# A nanobody at the strand edge of a DUF2846 protein

The starting design is a nanobody whose three binding loops, CDR1, CDR2 and CDR3, sit against strands and neighbouring loops of a DUF2846 domain-containing protein from Betaproteobacteria. Every structure here is modelled, and every verdict on binding is a prediction drawn from those models, not a measurement.

Target: MSIKPAAIVGQVILYGAFAAFIGYFATNPRYQHIGPDRALLKLSFAHFGDRDCRKRTAEELEKMPRNMRNPLDCPRERSDILLHVDLDGAPLYHGTLHPTGIAKDGISTIYRRFELPAGKHQLSVKMSDNVRVEGFKFVKEAEVELKPAQVLVVDFNPDKGGLFFQ

Starting design: DVQLVESGGGLVQPGGSLRLSCAASGFTFSDYYMGWFRQAPGKEREFIGTIYPFGGDPWYAVSEKGRFTISRDNSKNTLYLQMNSLRPEDTAVYYCARAEEIVKLKGFDYWGQGTLVTVSS

Modelled complex:
């Protein structure tokens, strides 16, 4: 009993085509699809919104047990995060980041990518972590010069004074 | 059903003023970015400005600074455009629109039918 030569050839062609297909995708990383005169801006951070605390009155504090007196009455729910990013005087991203969890007491996150031309840009980033107060608590505005294929990350860390670029 | 209905358009003389209103229904108005656009005959639709949720400050396209004022009243579900020092070039159909977020001036998912403003002697 012998295996037919045509079946062996067919299997070699099919496995070869499959291997070439796999090999092609393994050698072409997607992050290198940035065009030759293009750069990448990433919005990538996480931050907690403020809670809507109120100051208790002296009368309220006196009615509480001495070991449980807390001058602030804070709900668990966190504010939304308001984020405005302008590029060259126009809105690139204006949106609201929502707290996670059923009680809306979790962290708010953003991960967004924008392809833009290389070169000089005017970048304005404004963020509020308390939508009950009008305006933006955190503002970073700068002229940035982006090299071809450069990735600029907009990040936030309260311990570093808020918004920063890296 | 989401509805945006503009009103307050009409004929006005150069140098005059006009206040447009946009009545919103069918959604939680205070959760949305609202915007004003206009389209003159034979021209592309032009962005005027936007106002973010939570009763916040407007953002204006550079060309419209100083003459136009956007405001909102979340208790009345109404968006406003105050137009001052009107010129014949302001003749257009004015549209209001809503967005959950704005990316490169896109994200406006529902539009009103528009109100005509004519500025002429």
């Amino acid at each position: 009993m012998s295996i037919k030569p045509a079946a062996i050839v067919g299997q070699v062609i099919l496995y070869g085509a499959f291997a070439a297909f796999i090999g092609y995708f393994a050698t072409n990383p997607r992050y290198q699809h940035i065009g030759p005169d293009r750069a990448l801006l990433k919005l990538s951070f996480a931050h907690f919104g403020d809670r809507d605390c109120r100051k208790r009155t002296a009368e309220e504090l006196e009615k509480m047990p001495r070991n449980m007196r807390n001058p602030l009455d804070c709900p668990r729910e966190r504010s939304d995060i308001l984020l405005h990013v302008d590029l060259d005087g126009a809105p690139l991203y204006h949106g609201t980041l929502h707290p996670t969890g059923i009680a809306k007491d979790g962290i708010s996150t953003i991960y967004r990518r924008f392809e833009l031309p290389a070169g000089k840009h005017q970048l304005s980033v404004k963020m509020s972590d308390n939508v009950r107060v009008e305006g933006f608590k955190f503002v970073k505005e700068a002229e940035v010069e982006l090299k071809p294929a450069q990735v600029l990350v907009v990040d936030f860390n309260p311990d570093k004074g808020g918004l920063f670029f890296q | 059903d989401v509805q945006l209905v503009e009103s307050g358009g009409g004929l006005v003389q150069p140098g005059g003023s006009l206040r447009l209103s946009c009545a919103a229904s069918g959604f939680t108005f205070s959760d949305y970015y609202m915007g004003w656009f206009r389209q003159a005959p034979g021209k592309e639709r032009e962005f005027i400005g936007t106002i973010y949720p939570f009763g916040g400050d407007p953002w204006y396209a550079v060309s419209e600074k100083g003459r136009f004022t956007i405001s909102r009243d979340n208790s009345k579900n109404t968006l406003y455009l105050q137009m001052n020092s009107l010129r014949p070039e302001d003749t257009a159909v004015y549209y209001c629109a809503r967005a959950e977020e704005i990316v490169k001036l896109k994200g406006f998912d529902y539009w009103g039918q528009g109100t005509l403003v004519t500025v002429s002697s």

Residues are numbered sequentially along each chain, not by an antibody scheme.

CDR3 lies along a strand edge, where the backbones of binder Ile102 and Lys104 hydrogen-bond to those of target His94 and Leu92. Beside them, binder Glu101 pairs with target Arg112. Aromatic residues from the other loops, Tyr33, Tyr52, Phe54 and Trp59, cover the adjoining surface. Each variant is compared with the baseline, meaning the best design so far.

## The strand edge and its aromatic flank

Trp59Leu in CDR2 with Val103Tyr in CDR3 scores far below the starting design. In the baseline, Trp59 hydrogen-bonds to target Asp86 and rests against Ala90, Pro91 and His94, while binder Val103 meets target Tyr93 and Phe114. The variant cannot be placed reliably, so its contacts are unknown. Leucine lacks tryptophan's broad ring and hydrogen-bond donor, and tyrosine needs much more room than valine. Either could be responsible.

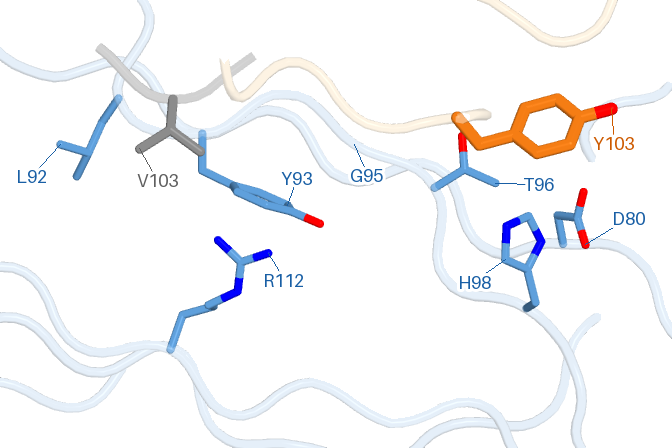
Val103Tyr is laid onto the baseline pose near target Tyr93 and Arg112, with the old side chain gray, the new one orange and target residues blue. Dashes in these pictures mark polar contacts in a single prediction; the text goes by what most predictions agree on, which may be fewer bonds.

Phe54Ile in CDR2 with Glu101Trp in CDR3 underperforms badly in silico. Before the edits, Phe54 lies against target Thr96 and Val131, and binder Glu101 hydrogen-bonds to target Tyr93 alongside its salt bridge to Arg112. Afterwards, no convincing complex forms in the model. Trading a charged partner of arginine for a bulky neutral ring is a plausible cause, though the loss of the Phe54 ring may contribute.

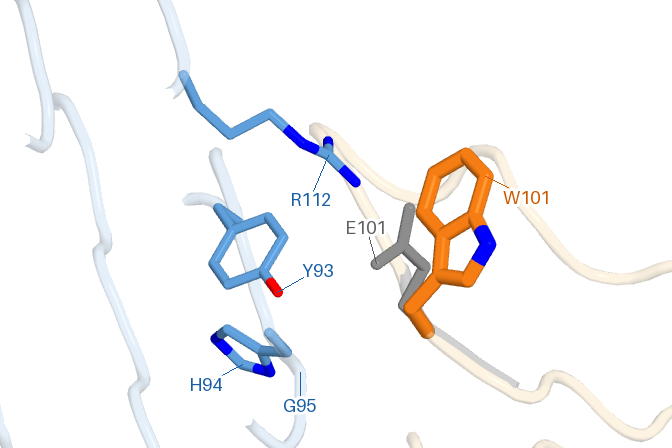
Glu101Trp is overlaid on the baseline pose beside target Tyr93, His94, Gly95 and Arg112.

With Val103Phe alone, computed binding goes down sharply. Valine fits against target Tyr93 and Phe114, whereas the phenylalanine variant has no dependable pose. Aromatic neighbours do not guarantee space for another ring. This spot probably suits a compact side chain, and valine's branching also favors an extended backbone.

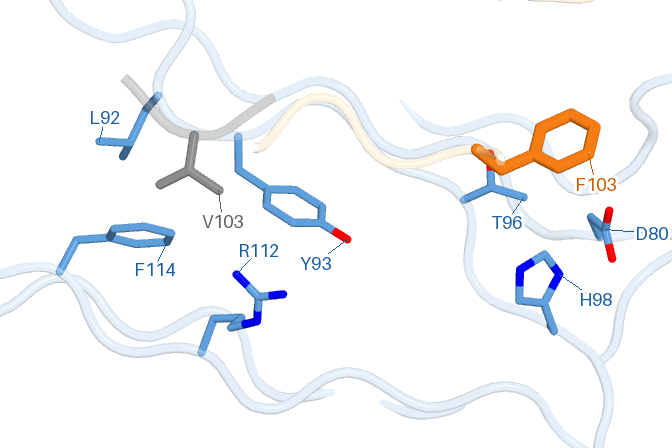
Val103Phe is set on the baseline pose among target residues including Tyr93, Arg112 and Phe114.

The pair Tyr33Ala in CDR1 and Asp57Gly in CDR2 is predicted to be very harmful. Tyr33 lies over target His94 and Gly95 and hydrogen-bonds to His84 and the Gly95 backbone. Binder Asp57 sits near another negative charge, target Glu134. The variant's placement is uncertain, but losing the tyrosine's ring and hydroxyl may outweigh any relief from repulsion. Glycine could also loosen the loop.

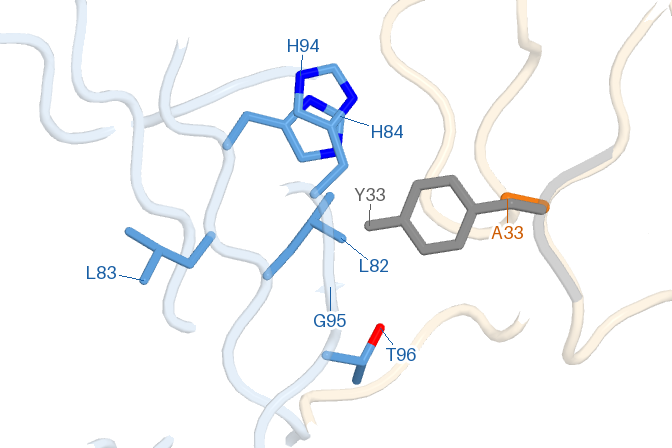
Tyr33Ala is superimposed on the baseline pose near target His84, His94 and Gly95.

Lys104Pro, in CDR3, scores far below the baseline. Lys104 touches target Leu92 and pairs with it backbone to backbone, while the proline variant yields no trustworthy arrangement. Proline has no amide hydrogen to donate and restricts the chain's shape, so it likely disrupts this strand-like pairing.

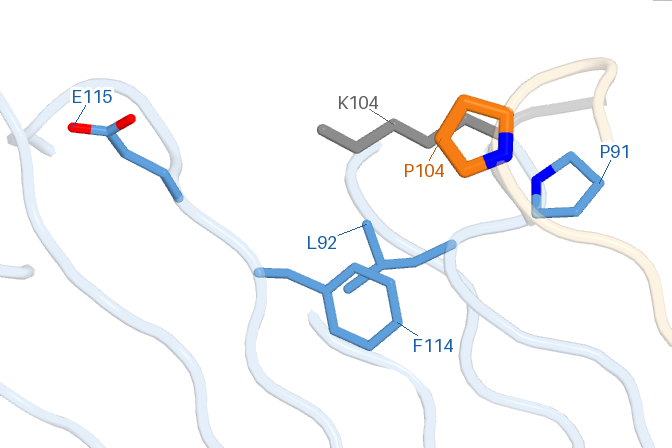
Lys104Pro is shown with target Pro91, Leu92, Phe114 and Glu115.

Combining Phe54Glu with Ile102Phe sends computed binding steeply down. In the baseline, Phe54 covers target Thr96 and Val131, and binder Ile102 holds target His94 through its backbone. The model offers no reliable contacts for the replacements. A carboxylate would be a poor match for nonpolar Val131, but this variant cannot separate the two edits.

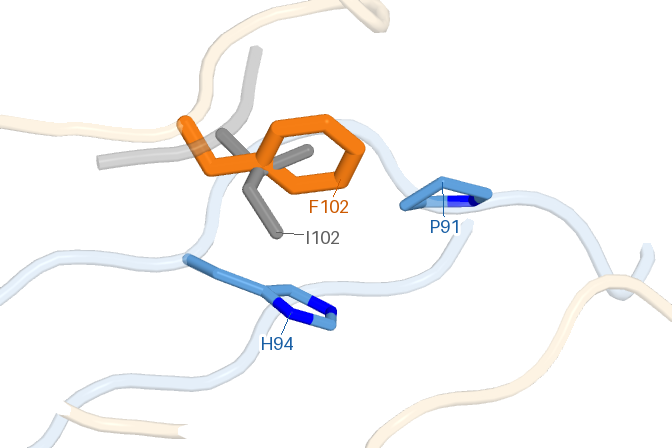
Ile102Phe appears beside target Pro91 and His94.

Glu100Asp with Lys104Pro, both in CDR3, also underperforms by a wide margin in silico. Glu100 has no consistent target partner in this baseline, whereas binder Lys104 pairs with target Leu92. The variant finds no settled pose. Proline alone is enough to produce such a drop, so this says little about Asp100. The starting design remains the baseline.

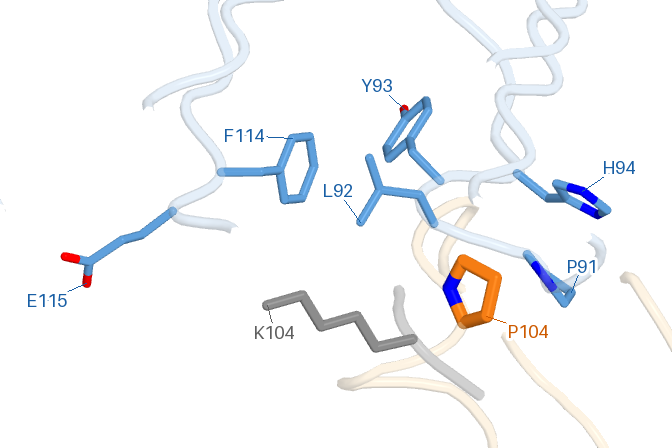
Lys104Pro is laid onto the baseline pose near target Pro91, Leu92, Tyr93 and His94.

## Around target Glu134 and Arg112

Gly55Asp with Asp57Leu, both in CDR2, scores above the baseline. Gly55 has no lasting contact beforehand, and Asp57 lies close to the like charge of target Glu134. In the variant, binder Asp55 and Leu57 each just graze Glu134. Neutral leucine may relieve repulsion at position 57, although the other edit introduces an acid nearby. These faint contacts do not fully explain the gain, and neither edit can take sole credit. Both are carried forward into the new baseline.

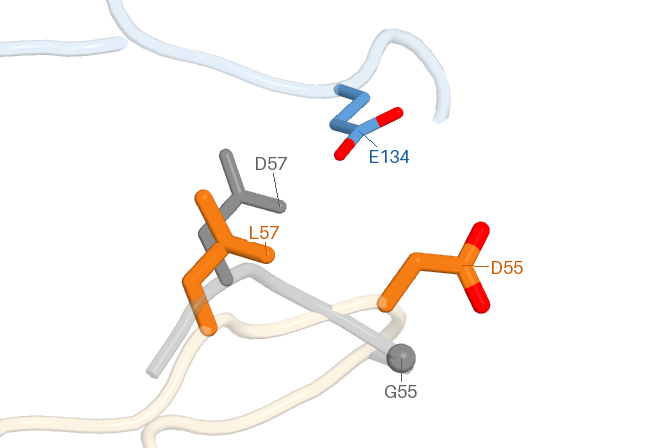
Asp57Leu and Gly55Asp are shown with target Glu134.

Glu101Gln is predicted to be strongly harmful. This CDR3 glutamate leans on and hydrogen-bonds to target Tyr93 and forms the salt bridge with Arg112. With glutamine, the nanobody is no longer placed with confidence. Because glutamine keeps roughly the same size and can still hydrogen-bond, the negative charge is probably what matters.

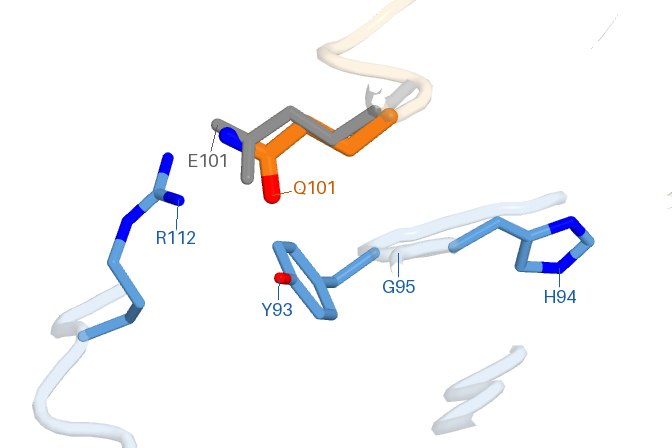
Glu101Gln is overlaid on the baseline pose with target Tyr93, His94, Gly95 and Arg112.

## The surfaces at target Leu82 and Pro91

Tyr52His with Phe54Leu, both in CDR2, scores well below the baseline, a large loss. Tyr52 contacts target Leu82, His84 and Phe136, of which histidine keeps only Leu82. Binder Phe54 spreads across target Asp80, Leu82, Thr96 and Val131, whereas leucine merely brushes Val131. Binder Ile102 gains packing against target His94, evidently without compensating. Together, the smaller side chains seem to cover too little of this patch.

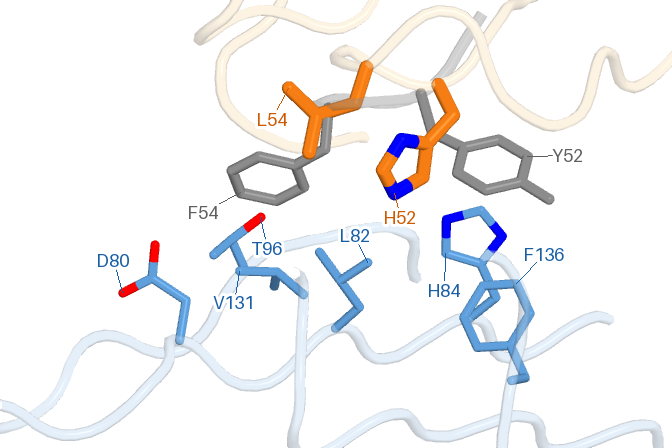
Tyr52His and Phe54Leu are shown among target Asp80, Leu82, His84, Thr96, Val131 and Phe136.

Ile102Phe on its own outperforms the baseline in silico. This CDR3 position keeps its backbone hydrogen bond to target His94, and the new ring settles against Pro91 and His94. Proline and histidine both offer ring surfaces that suit an aromatic partner, which probably outweighs the contact lost between binder Phe54 and target Thr96. The result also points to Phe54Glu as the trouble in the earlier pairing, though the baseline has changed since. Phe102 joins Asp55 and Leu57 in the baseline.

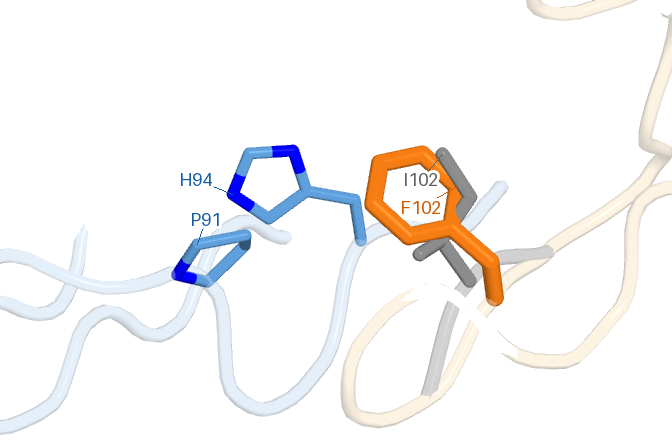
Ile102Phe is drawn with target Pro91 and His94.

## Around target His84, His94 and His98

With Tyr33Asn and Val103Ile, computed binding goes far down. The nanobody adopts a different pose. Tyr33's contacts with target His84, His94 and Gly95 give way to a glancing touch between binder Asn33 and target Asp88. Binder Val103 rests on target Phe114, but isoleucine finds no regular partner. Asparagine may be too short to replace tyrosine, or isoleucine may crowd CDR3. With the whole pose shifted, the cause stays open.

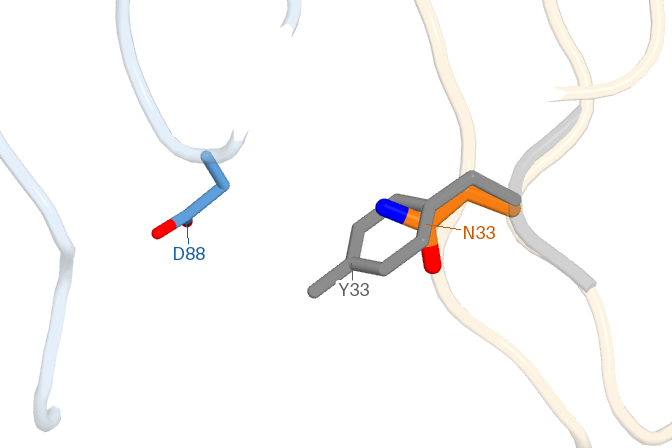
Tyr33Asn is shown near target Asp88, with the old binder laid onto the new pose.

Glu100Asp by itself scores far below the baseline. Although Glu100 has no stable partner in the starting design, it hydrogen-bonds to target His98 in the current baseline. Aspartate only skims target Gly95, Thr96 and His98. It has the same charge but is one methylene shorter, suggesting that reach matters here.

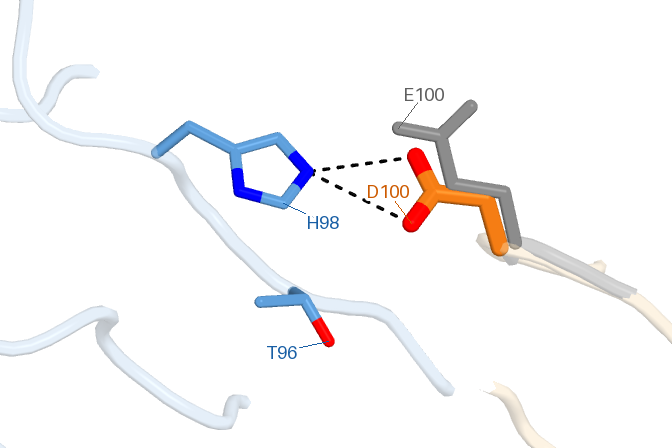
Glu100Asp appears with target Thr96 and His98.

Tyr33Trp with Glu101Met underperforms heavily in silico. In the baseline, Tyr33 combines packing with hydrogen bonds to target His84 and the Gly95 backbone, and binder Glu101 engages target Tyr93 and Arg112. No credible pose emerges after the edits. Methionine, like glutamine, lacks the charge for a salt bridge, which could account for the drop. Tryptophan is larger than tyrosine and has no hydroxyl, but its own effect is unresolved.

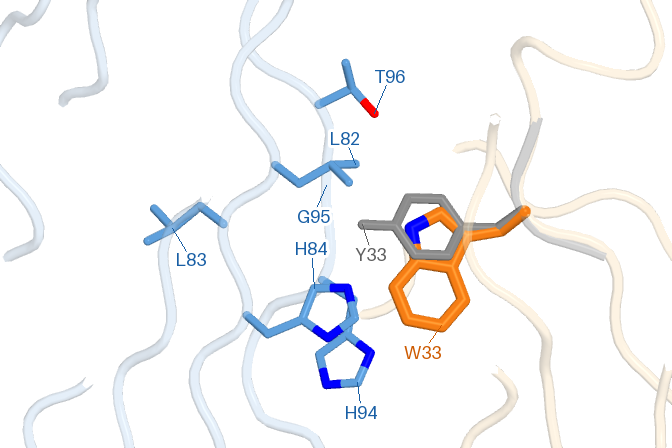
Tyr33Trp is set on the baseline pose near target His84, His94 and Gly95.

Tyr52Trp with Glu101Met is likewise predicted to be very harmful. In this baseline, Tyr52 hydrogen-bonds to the backbone of target Gly135 as well as contacting Leu82, His84 and Phe136. The variant's position is too uncertain to read contacts from. Tryptophan may fit that site poorly, but removing the binder's charge partner for target Arg112 could be explanation enough.

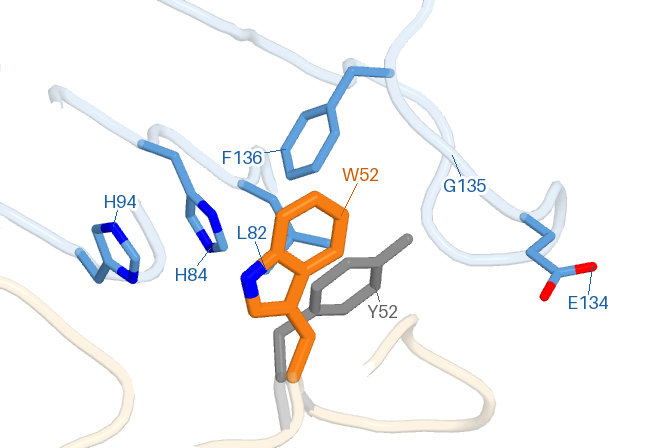
Tyr52Trp is superimposed on the baseline pose near target Leu82, His84, Gly135 and Phe136.

Under Trp59Leu alone, computed binding falls sharply. The CDR2 tryptophan spans target Asp86, Gly89, Ala90, Pro91 and His94 and hydrogen-bonds to Asp86. With leucine, the model cannot settle on a complex. Hydrophobic character is apparently insufficient, and the site likely needs the indole's breadth, its NH donor, or both.

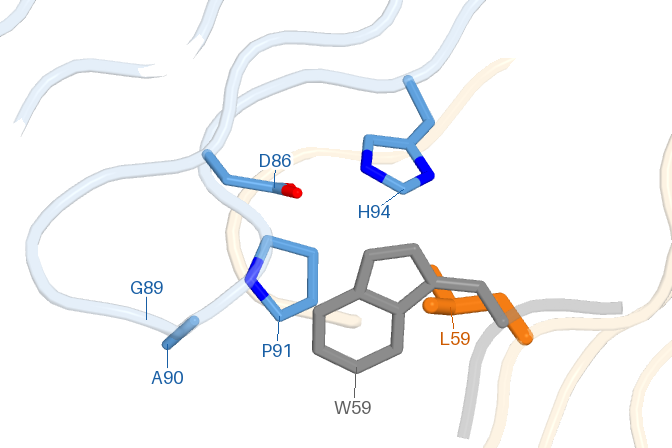
Trp59Leu is shown with target Asp86, Gly89, Ala90, Pro91 and His94.

Phe102Gln with Lys104Leu, in CDR3, scores far below the baseline. Phe102 lies against target Pro91 and His94, binder Lys104 lies against target Leu92, and both make backbone hydrogen bonds to that strand. The replacements could in principle keep those bonds, yet no reliable pose results. The side chains therefore seem to matter too, whether through the lost ring, the lost lysine or both.

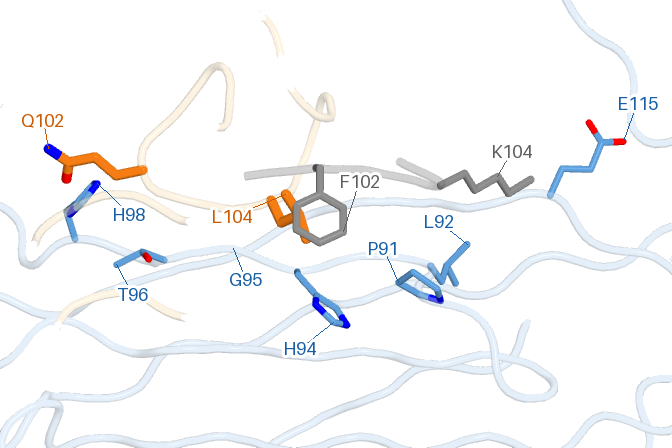
Lys104Leu and Phe102Gln are laid onto the baseline pose near target Pro91, Leu92, His94 and Glu115.

## The whole interface

The best design overall carries Gly55Asp, Asp57Leu and Ile102Phe. Its predicted binding is far above that of the starting design, and its interface is modelled with confidence. Binder Leu57 now rests against target Glu134, while binder Pro53 and Leu105 touch target Leu82 and Pro91, respectively.

Final design: DVQLVESGGGLVQPGGSLRLSCAASGFTFSDYYMGWFRQAPGKEREFIGTIYPFDGLPWYAVSEKGRFTISRDNSKNTLYLQMNSLRPEDTAVYYCARAEEFVKLKGFDYWGQGTLVTVSS

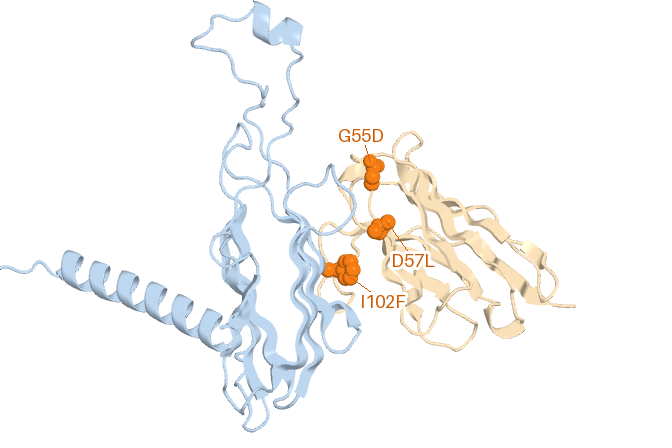
The final complex shows the target in pale blue, the binder in pale orange and the side chains that differ from the start as orange spheres.

Against this target, the predictions favor a CDR3 that pairs through its backbone with target Leu92 and His94. Along that loop, they favor glutamate's reach at 100 for target His98, a negative charge at 101 for target Arg112, an aromatic ring at 102 over target Pro91 and His94, and a compact valine at 103. Binder position 104 appears to need its backbone NH, and lysine remains the best-supported choice there.

In the other loops, the predictions favor tryptophan at 59, beside target Asp86. They also favor tyrosines at 33 and 52, which combine packing with hydrogen bonds, phenylalanine at 54, and neutral Leu57 together with Asp55, although the evidence for these comes only from paired edits. The clearest things to avoid in the binder are proline at 104, a bulky ring at 103, loss of charge at 101, a shorter acid at 100 and a smaller aliphatic side chain at 59.